The target is CutA, a divalent-cation tolerance protein from Limisphaera ngatamarikiensis.

Target sequence: MQRTRDVVVVLITAPDLETARKLARGALEARLVACVNLVPGVESHYWWEGRLEQGQEVLMICKTVRTQLTLLEGWIRREHPYQVPEFLVLPVQAGFEGYLDWVRAECVGAEGGIALGGSTGRA

Starting minibinder: QQQQRRRRQRHQQNPEDQIEFAERMITVLKERIRRLKQLLRKLRGDGSPSARRKRRIYAQLLKQYLKFLKEYQEYLKYYLRLNRQQRRHHHHQ

Predicted structure:
Amino acid sequence: MQRTRDVVVVLITAPDLETARKLARGALEARLVACVNLVPGVESHYWWEGRLEQGQEVLMICKTVRTQLTLLEGWIRREHPYQVPEFLVLPVQAGFEGYLDWVRAECVGAEGGIALGGSTGRA
Amino acid sequence: QQQQRRRRQRHQQNPEDQIEFAERMITVLKERIRRLKQLLRKLRGDGSPSARRKRRIYAQLLKQYLKFLKEYQEYLKYYLRLNRQQRRHHHHQ
Repeated sequence: MQRTRDVVVVLITAPDLETARKLARGALEARLVACVNLVPGVESHYWWEGRLEQGQEVLMICKTVRTQLTLLEGWIRREHPYQVPEFLVLPVQAGFEGYLDWVRAECVGAEGGIALGGSTGRA
Repeated sequence: QQQQRRRRQRHQQNPEDQIEFAERMITVLKERIRRLKQLLRKLRGDGSPSARRKRRIYAQLLKQYLKFLKEYQEYLKYYLRLNRQQRRHHHHQ
């Protein structure tokens, strides 16, 4: 088990699976996340403008690194249909080292990380 | 029924906030584009399978970042115009 400070989970809620797929695809193609789990069948209950409302949603569980958060937030802010989309960053305290390394490696283009290692890797 | 819920309403858009957002995205994207171009230059002429894979990934990502940059630049132009219009309406308060 490796402790980590740079790997995070981001929770995002989409109104339907089609929207969730679109958001996930764009984030993955831009290497803003390593992985997205889409969990359909989420029943949301919430207060909205003074009324208790409910609806069916899709939960997106994204695995990424902190340095991708700026562009990921930008992607969601632009493409999400909600006025106030859920975007919650949860720190990962620890994980399987191989998995954490994989997340870092797939988030190509992140500032300051080993993803920018190139020829200078462990030299 | 749930279709009438206002969660899908168009944003109330404060132009100053949107300008700051776009400028931040443009700044980050320009630096990442610069770094990707440097990485691609370092890989030029390296025929190894590893280098070919890296070149493909970096080139694809560069294309995506250039697309994002163009989109945020247009976004910035839009909100700069909107801010100018709103300032004319508020100039006489």

The site has two parts. The binder's two helices lie against a largely helical face of CutA, including target residues Ala30, Leu71, Gly74, Arg77 and Arg78, with Val108 in a loop alongside. The binder's N-terminal tail reaches a second patch around target Trp48 and Tyr82.

All structures and effects here are computed, not measured, and come from comparing predicted interfaces. Each round mutates the incumbent, the best binder so far, which stays in place unless a variant scores above it.

## Round 1: Tyr72

What does Tyr72 to Phe do in the second helix? Predicted affinity falls. Tyrosine hydrogen-bonds to the backbone of target Gly74 and rests against target Arg78. Phenylalanine touches both but lacks the hydroxyl, so the missing bond is a likely cost. The tail also loses a salt bridge.

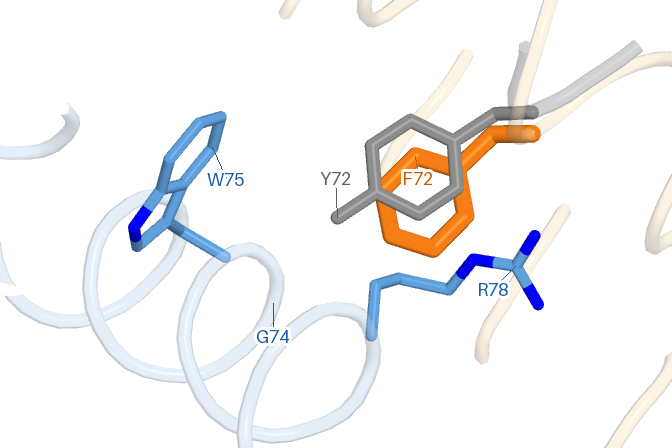
Tyr72 to Phe beside target Gly74, Trp75 and Arg78, with the old side chain gray, the new one orange and target residues blue. These views use one predicted model apiece and draw its polar contacts as dashes; only those that persist from model to model count as bonds in the text.

## Round 2: Phe21

How does Phe21 to Asn fare in the first helix? It scores below the incumbent. The ring lies against target Gly74 and Arg77. Asparagine keeps both contacts and adds a hydrogen bond to the Gly74 backbone, but this apparently cannot replace a broad nonpolar surface.

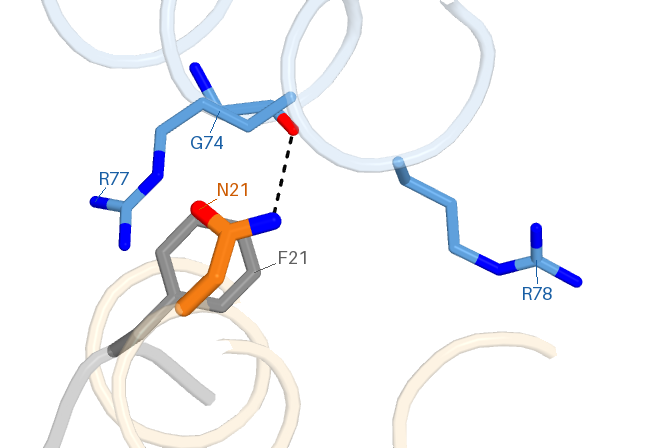
Phe21 to Asn near target Gly74, Arg77 and Arg78.

## Round 3: Phe21

What about Phe21 to Tyr? Predicted affinity is much lower. The new ring still meets target Arg77 but loses target Gly74. The added hydroxyl may be hard to accommodate so close to the target helix.

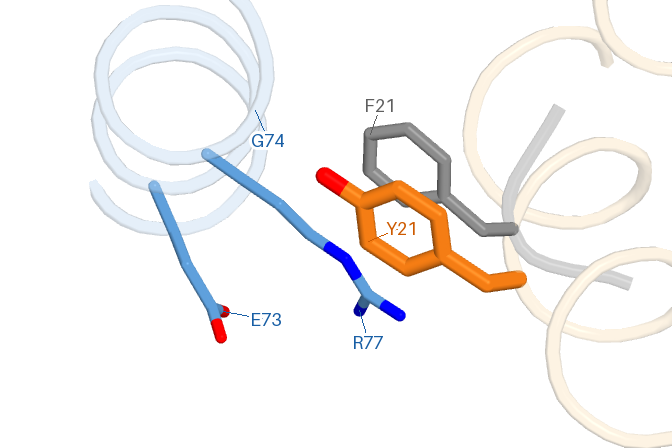
Phe21 to Tyr near target Glu73, Gly74 and Arg77.

## Round 4: Arg6 and Glu71

What follows from Arg6 to Met in the tail, with Glu71 to Asn in the second helix? Predicted affinity hardly moves. Methionine keeps arginine's contact with target Trp48 and adds target Gln83 and Val84, while asparagine gives up glutamate's salt bridge to target Arg78. The effects may cancel, or both may be small.

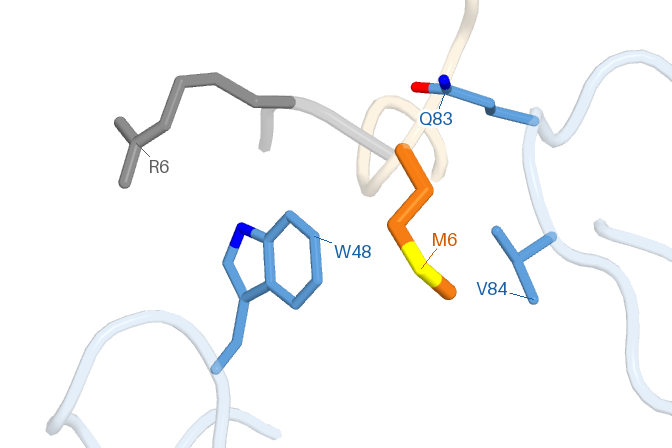
Arg6 to Met with target Trp48, Gln83 and Val84, the old binder laid onto the new pose.

## Round 5: Glu71

How does Glu71 to Leu compare? Predicted affinity drops. Leucine still touches target Arg78 but cannot pair with its charge, and the binder shifts. Round 4 loses the same bridge with no net cost, so the trouble may include putting a nonpolar group in this polar spot.

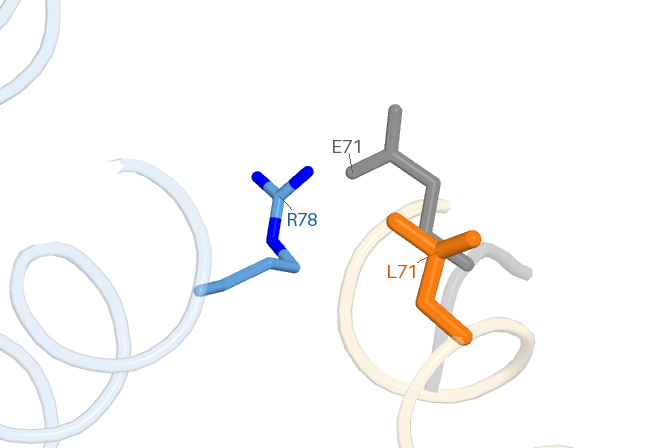
Glu71 to Leu beside target Arg78.

## Round 6: Arg7 and Tyr72

What happens with Arg7 to Lys and Tyr72 to Gln together? The pair scores below the incumbent. In the tail, arginine contacts target Tyr46, Trp48 and Tyr82, forms a salt bridge with Glu57 and bonds backbone to backbone with Gln83. Lysine keeps only Tyr82. Glutamine loses the bond to target Gly74 and just grazes Arg78. Either loss could be responsible.

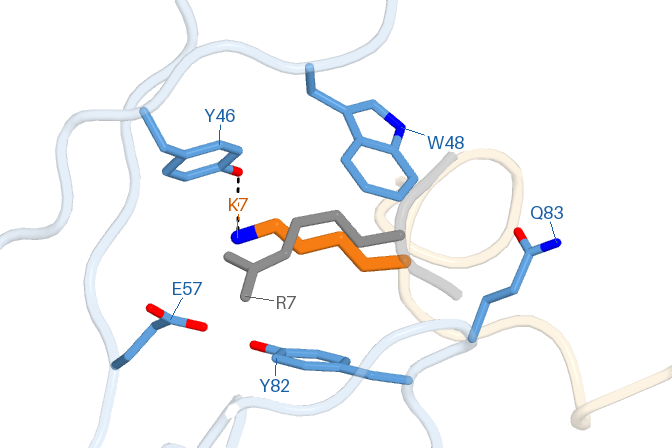
Arg7 to Lys among target Tyr46, Trp48, Glu57, Tyr82 and Gln83.

## Round 7: Phe21 and Ile57

Where do Phe21 to Glu and Ile57 to Asp leave the design? Predicted affinity falls sharply. Glutamate gains a salt bridge to target Arg77 but loses Gly74. In the second helix, aspartate gives up isoleucine's contact with target Val108, and the pose moves. Both mutations put charge where nonpolar packing was, and their costs cannot be separated.

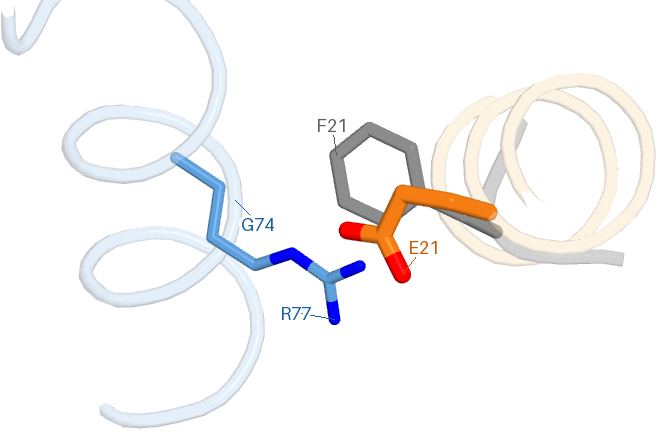
Phe21 to Glu near target Gly74 and Arg77.

## Round 8: Arg5

Does Arg5 to Asn matter? It scores about level with the incumbent. This tail arginine has no stable partner, whereas asparagine touches and hydrogen-bonds to target Tyr82. A bond from a flexible tail may gain little once water is displaced and motion restricted.

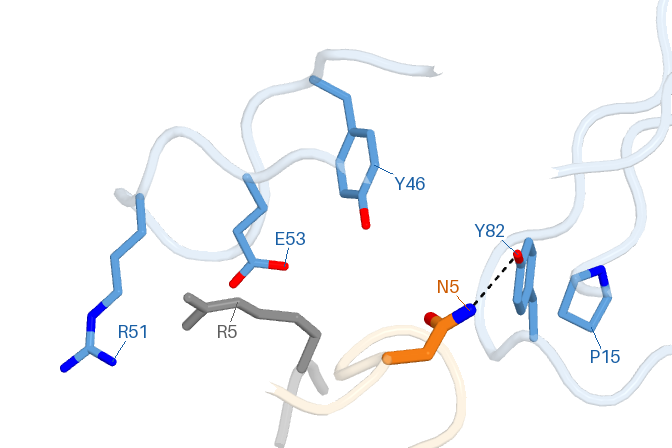
Arg5 to Asn near target Pro15, Tyr46, Arg51, Glu53 and Tyr82.

## Round 9: Phe21

What is the effect of Phe21 to His? Predicted affinity is far lower. Histidine touches target Gly74 and Arg77 just as phenylalanine does, so the contacts do not explain the drop. Every replacement tried here is more polar, which suggests a preference for a nonpolar ring.

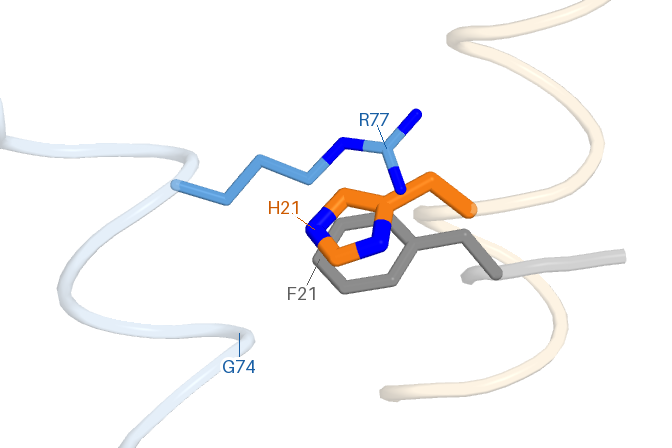
Phe21 to His against target Gly74 and Arg77.

## Round 10: Arg5 and Arg32

How do Arg5 to Leu and Arg32 to Glu fare? Together they score far below the incumbent. Neither residue at position 5 holds a contact. Arg32, in the first helix, hydrogen-bonds to target Gln68 and the backbones of Thr67 and Gly109, and lies against Leu71. Glutamate is shorter and cannot donate those bonds. It only brushes target Leu71 and Gly109, and the binder shifts, making it the likelier cause.

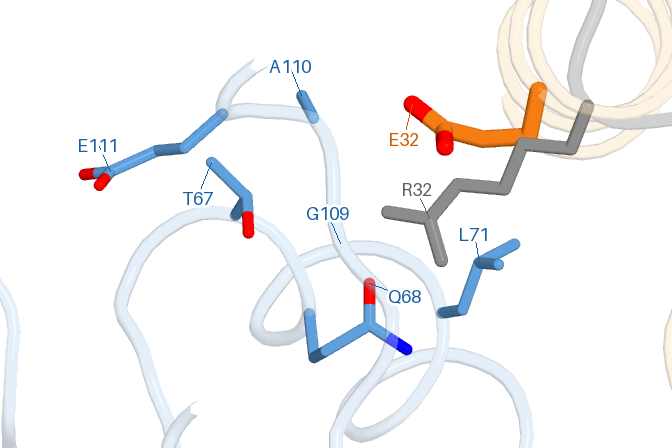
Arg32 to Glu near target Thr67, Gln68, Leu71 and Gly109.

## Round 11: Arg32 and Phe68

What comes of Arg32 to Met with Phe68 to His? Predicted affinity falls steeply. The binder can no longer be placed reliably, so its new contacts are unknown. Methionine lacks arginine's hydrogen-bond donors, and histidine adds polarity where the second helix's Phe68 meets target Ala30 and Trp75. Either or both could matter.

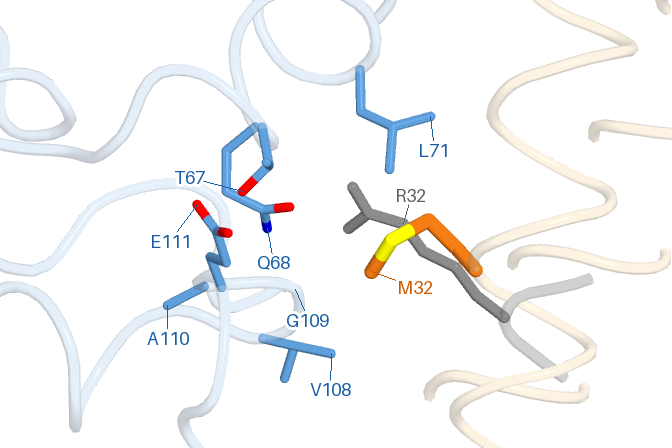
Arg32 to Met near target Thr67, Gln68, Leu71 and Gly109.

## Round 12: Arg5 and Glu31

Do Arg5 to Lys and Glu31 to Met make a difference? Predicted affinity is essentially unchanged. Neither the tail position nor position 31, in the first helix, engages the target steadily before or after.

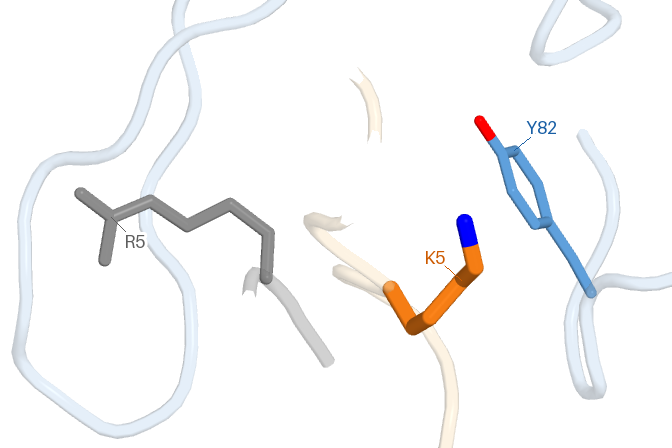
Arg5 to Lys near target Tyr82, the old binder laid onto the new pose.

## Round 13: Lys42

What does the charge reversal Lys42 to Glu do? The variant scores much like the incumbent. Both side chains sit late in the first helix without a lasting target contact, which probably explains the indifference to charge.

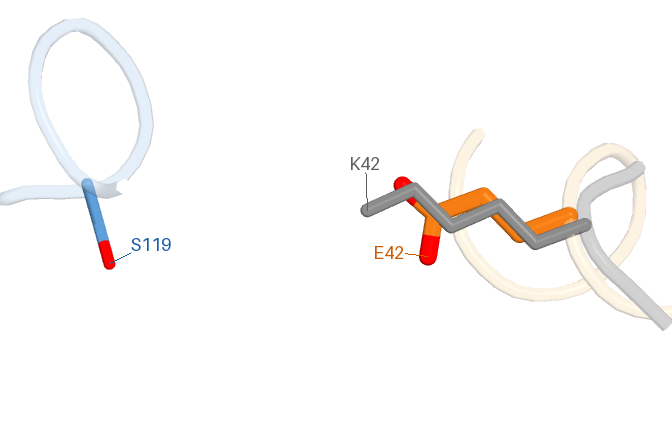
Lys42 to Glu with target Ser119.

## Round 14: Leu61

How does the second helix take Leu61 to Phe? Predicted affinity is much lower. Leucine fits among target Ala30, Arg31 and Val108. Phenylalanine loses Ala30 and reaches target Cys107 and Gly109, while the binder moves and its Ile57 and Tyr58 come off target Val108. The ring seems too bulky, gaining contacts at its neighbours' expense.

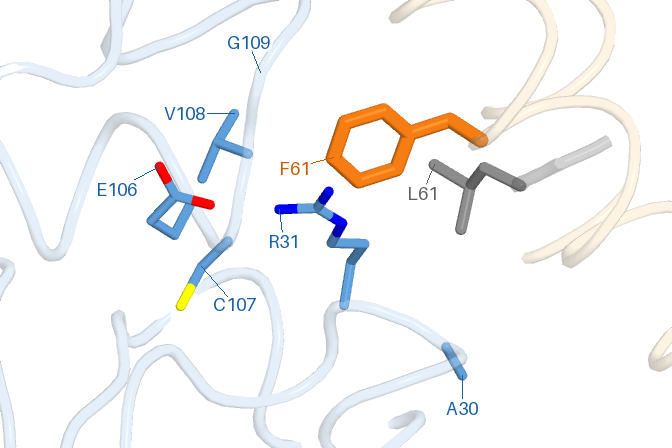
Leu61 to Phe among target Ala30, Arg31, Cys107, Val108 and Gly109.

## Round 15: Tyr75

What does Tyr75 to Asp do, further along that helix? Predicted affinity rises, and this variant becomes the incumbent. Tyrosine has no steady partner, but aspartate forms a salt bridge with target Arg78. The gain plausibly comes from adding a complementary charge at an unused position, although a few other contacts change too.

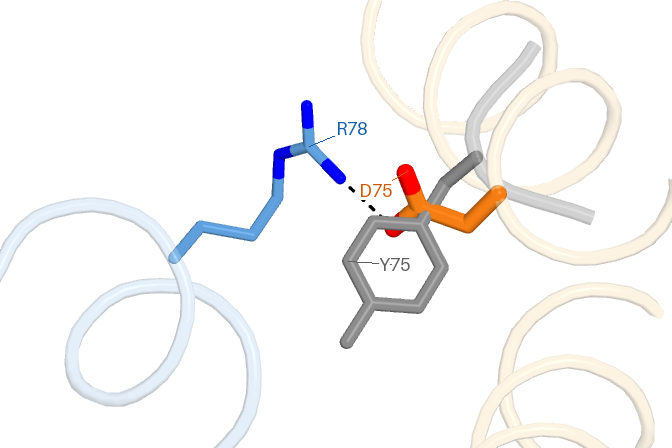
Tyr75 to Asp beside target Arg78.

## Round 16: Arg32

What happens with Arg32 to Asn? It scores below the new incumbent. Asparagine loses the hydrogen bonds to target Thr67, Gln68 and Gly109 and only skims Leu71, and the pose shifts. This mutation isolates position 32 and suggests that it needs arginine's reach as well as its donors.

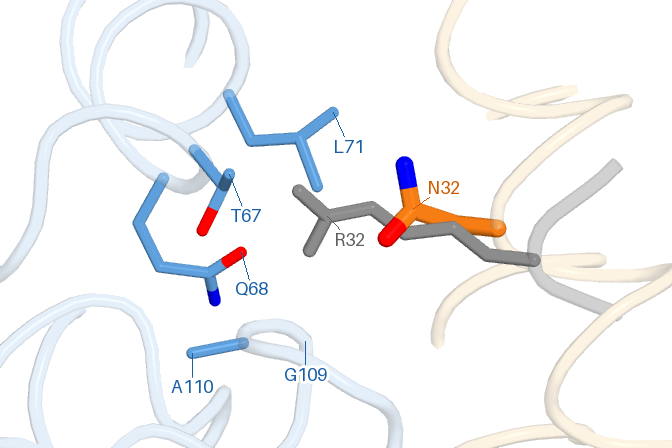
Arg32 to Asn near target Thr67, Gln68, Leu71 and Gly109.

## Round 17: Gln1

Does Gln1 to Pro change anything? Predicted affinity holds about steady. Neither residue at the tip of the tail has a stable target contact, so there is probably little to gain or lose.

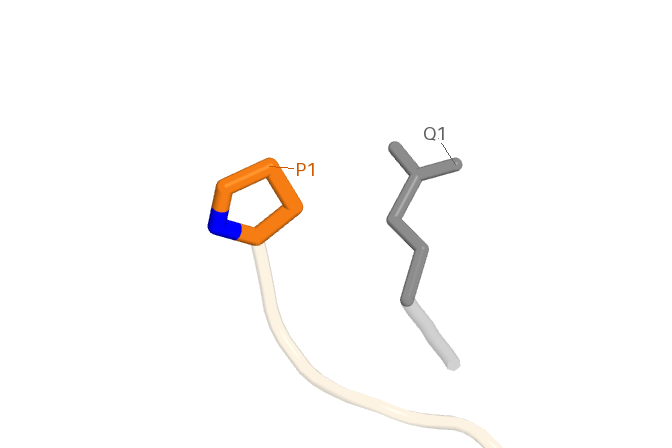
Gln1 to Pro, the old binder laid onto the new pose, with no target residue close enough to draw.

## Round 18: Gln2

And Gln2 to Arg? It roughly ties with the incumbent. Glutamine has no settled partner in this part of the tail, and arginine's glancing contact with target Tyr46 seems too light to count.

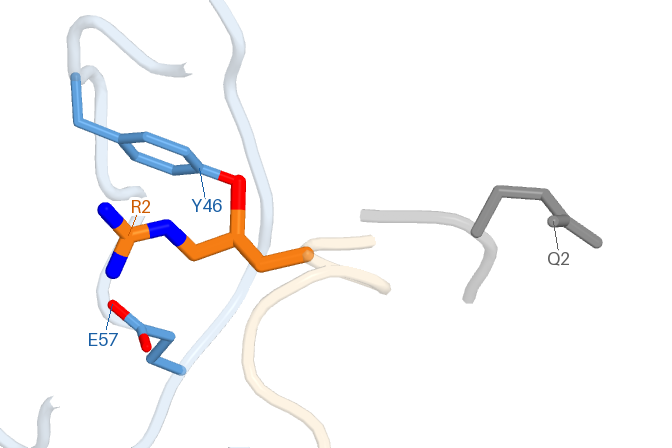
Gln2 to Arg near target Tyr46 and Glu57.

## Round 19: Arg10 and Glu71

What do Arg10 to Gln and Glu71 to Asn do together? Predicted affinity is higher, and both are carried forward. Glutamine gives up the tail arginine's contact with target Trp48. Asparagine still touches target Arg78 without the salt bridge, and binder Gln64 gains contacts with target Glu29 and Ala30. Asp75 may make a second acid redundant, but the contacts do not clearly explain the gain, and neither mutation can be credited alone.

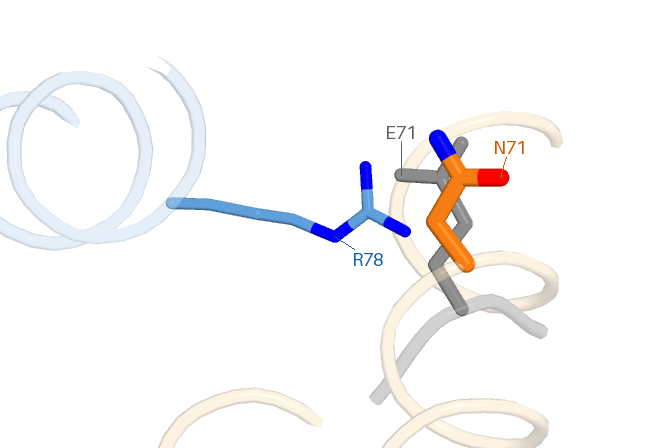
Glu71 to Asn beside target Arg78.

## What the target wants

The best design carries Tyr75 to Asp, Arg10 to Gln and Glu71 to Asn. Its predicted affinity is far higher than the starting binder's, and its interface is modelled with confidence.

Final sequence: QQQQRRRRQQHQQNPEDQIEFAERMITVLKERIRRLKQLLRKLRGDGSPSARRKRRIYAQLLKQYLKFLKNYQEDLKYYLRLNRQQRRHHHHQ

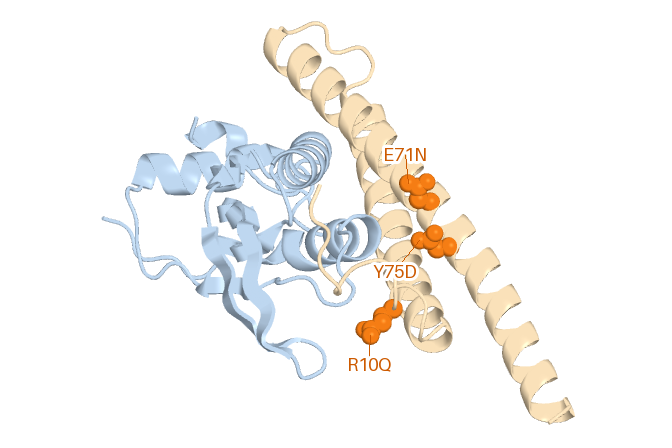
The final complex, with the target pale blue, the binder pale orange and side chains that differ from the start as orange spheres.

In the binder's first helix, the predictions favor a nonpolar phenylalanine at 21, against target Gly74 and Arg77, and an arginine at 32, long enough to bond to target Thr67, Gln68 and Gly109. In the second, they favor a leucine-sized residue at 61, tyrosine at 72 with its hydroxyl toward target Gly74, and aspartate at 75 facing target Arg78. Position 71 accepts glutamate or asparagine.

Binder Ile57 and Phe68 provide nonpolar packing, though each is mutated only in a pair. The tail's arrangement is less certain: in the final model, Arg6 takes over Arg7's place among target Tyr46, Trp48 and Tyr82. Binder positions 1, 2, 5, 31 and 42 appear tolerant.

The predictions argue against polar replacements at binder position 21, shorter side chains at 32, a bulky ring at 61, leucine at 71 and removing the hydroxyl at 72. A new hydrogen bond or salt bridge looks most useful when it leaves existing packing intact.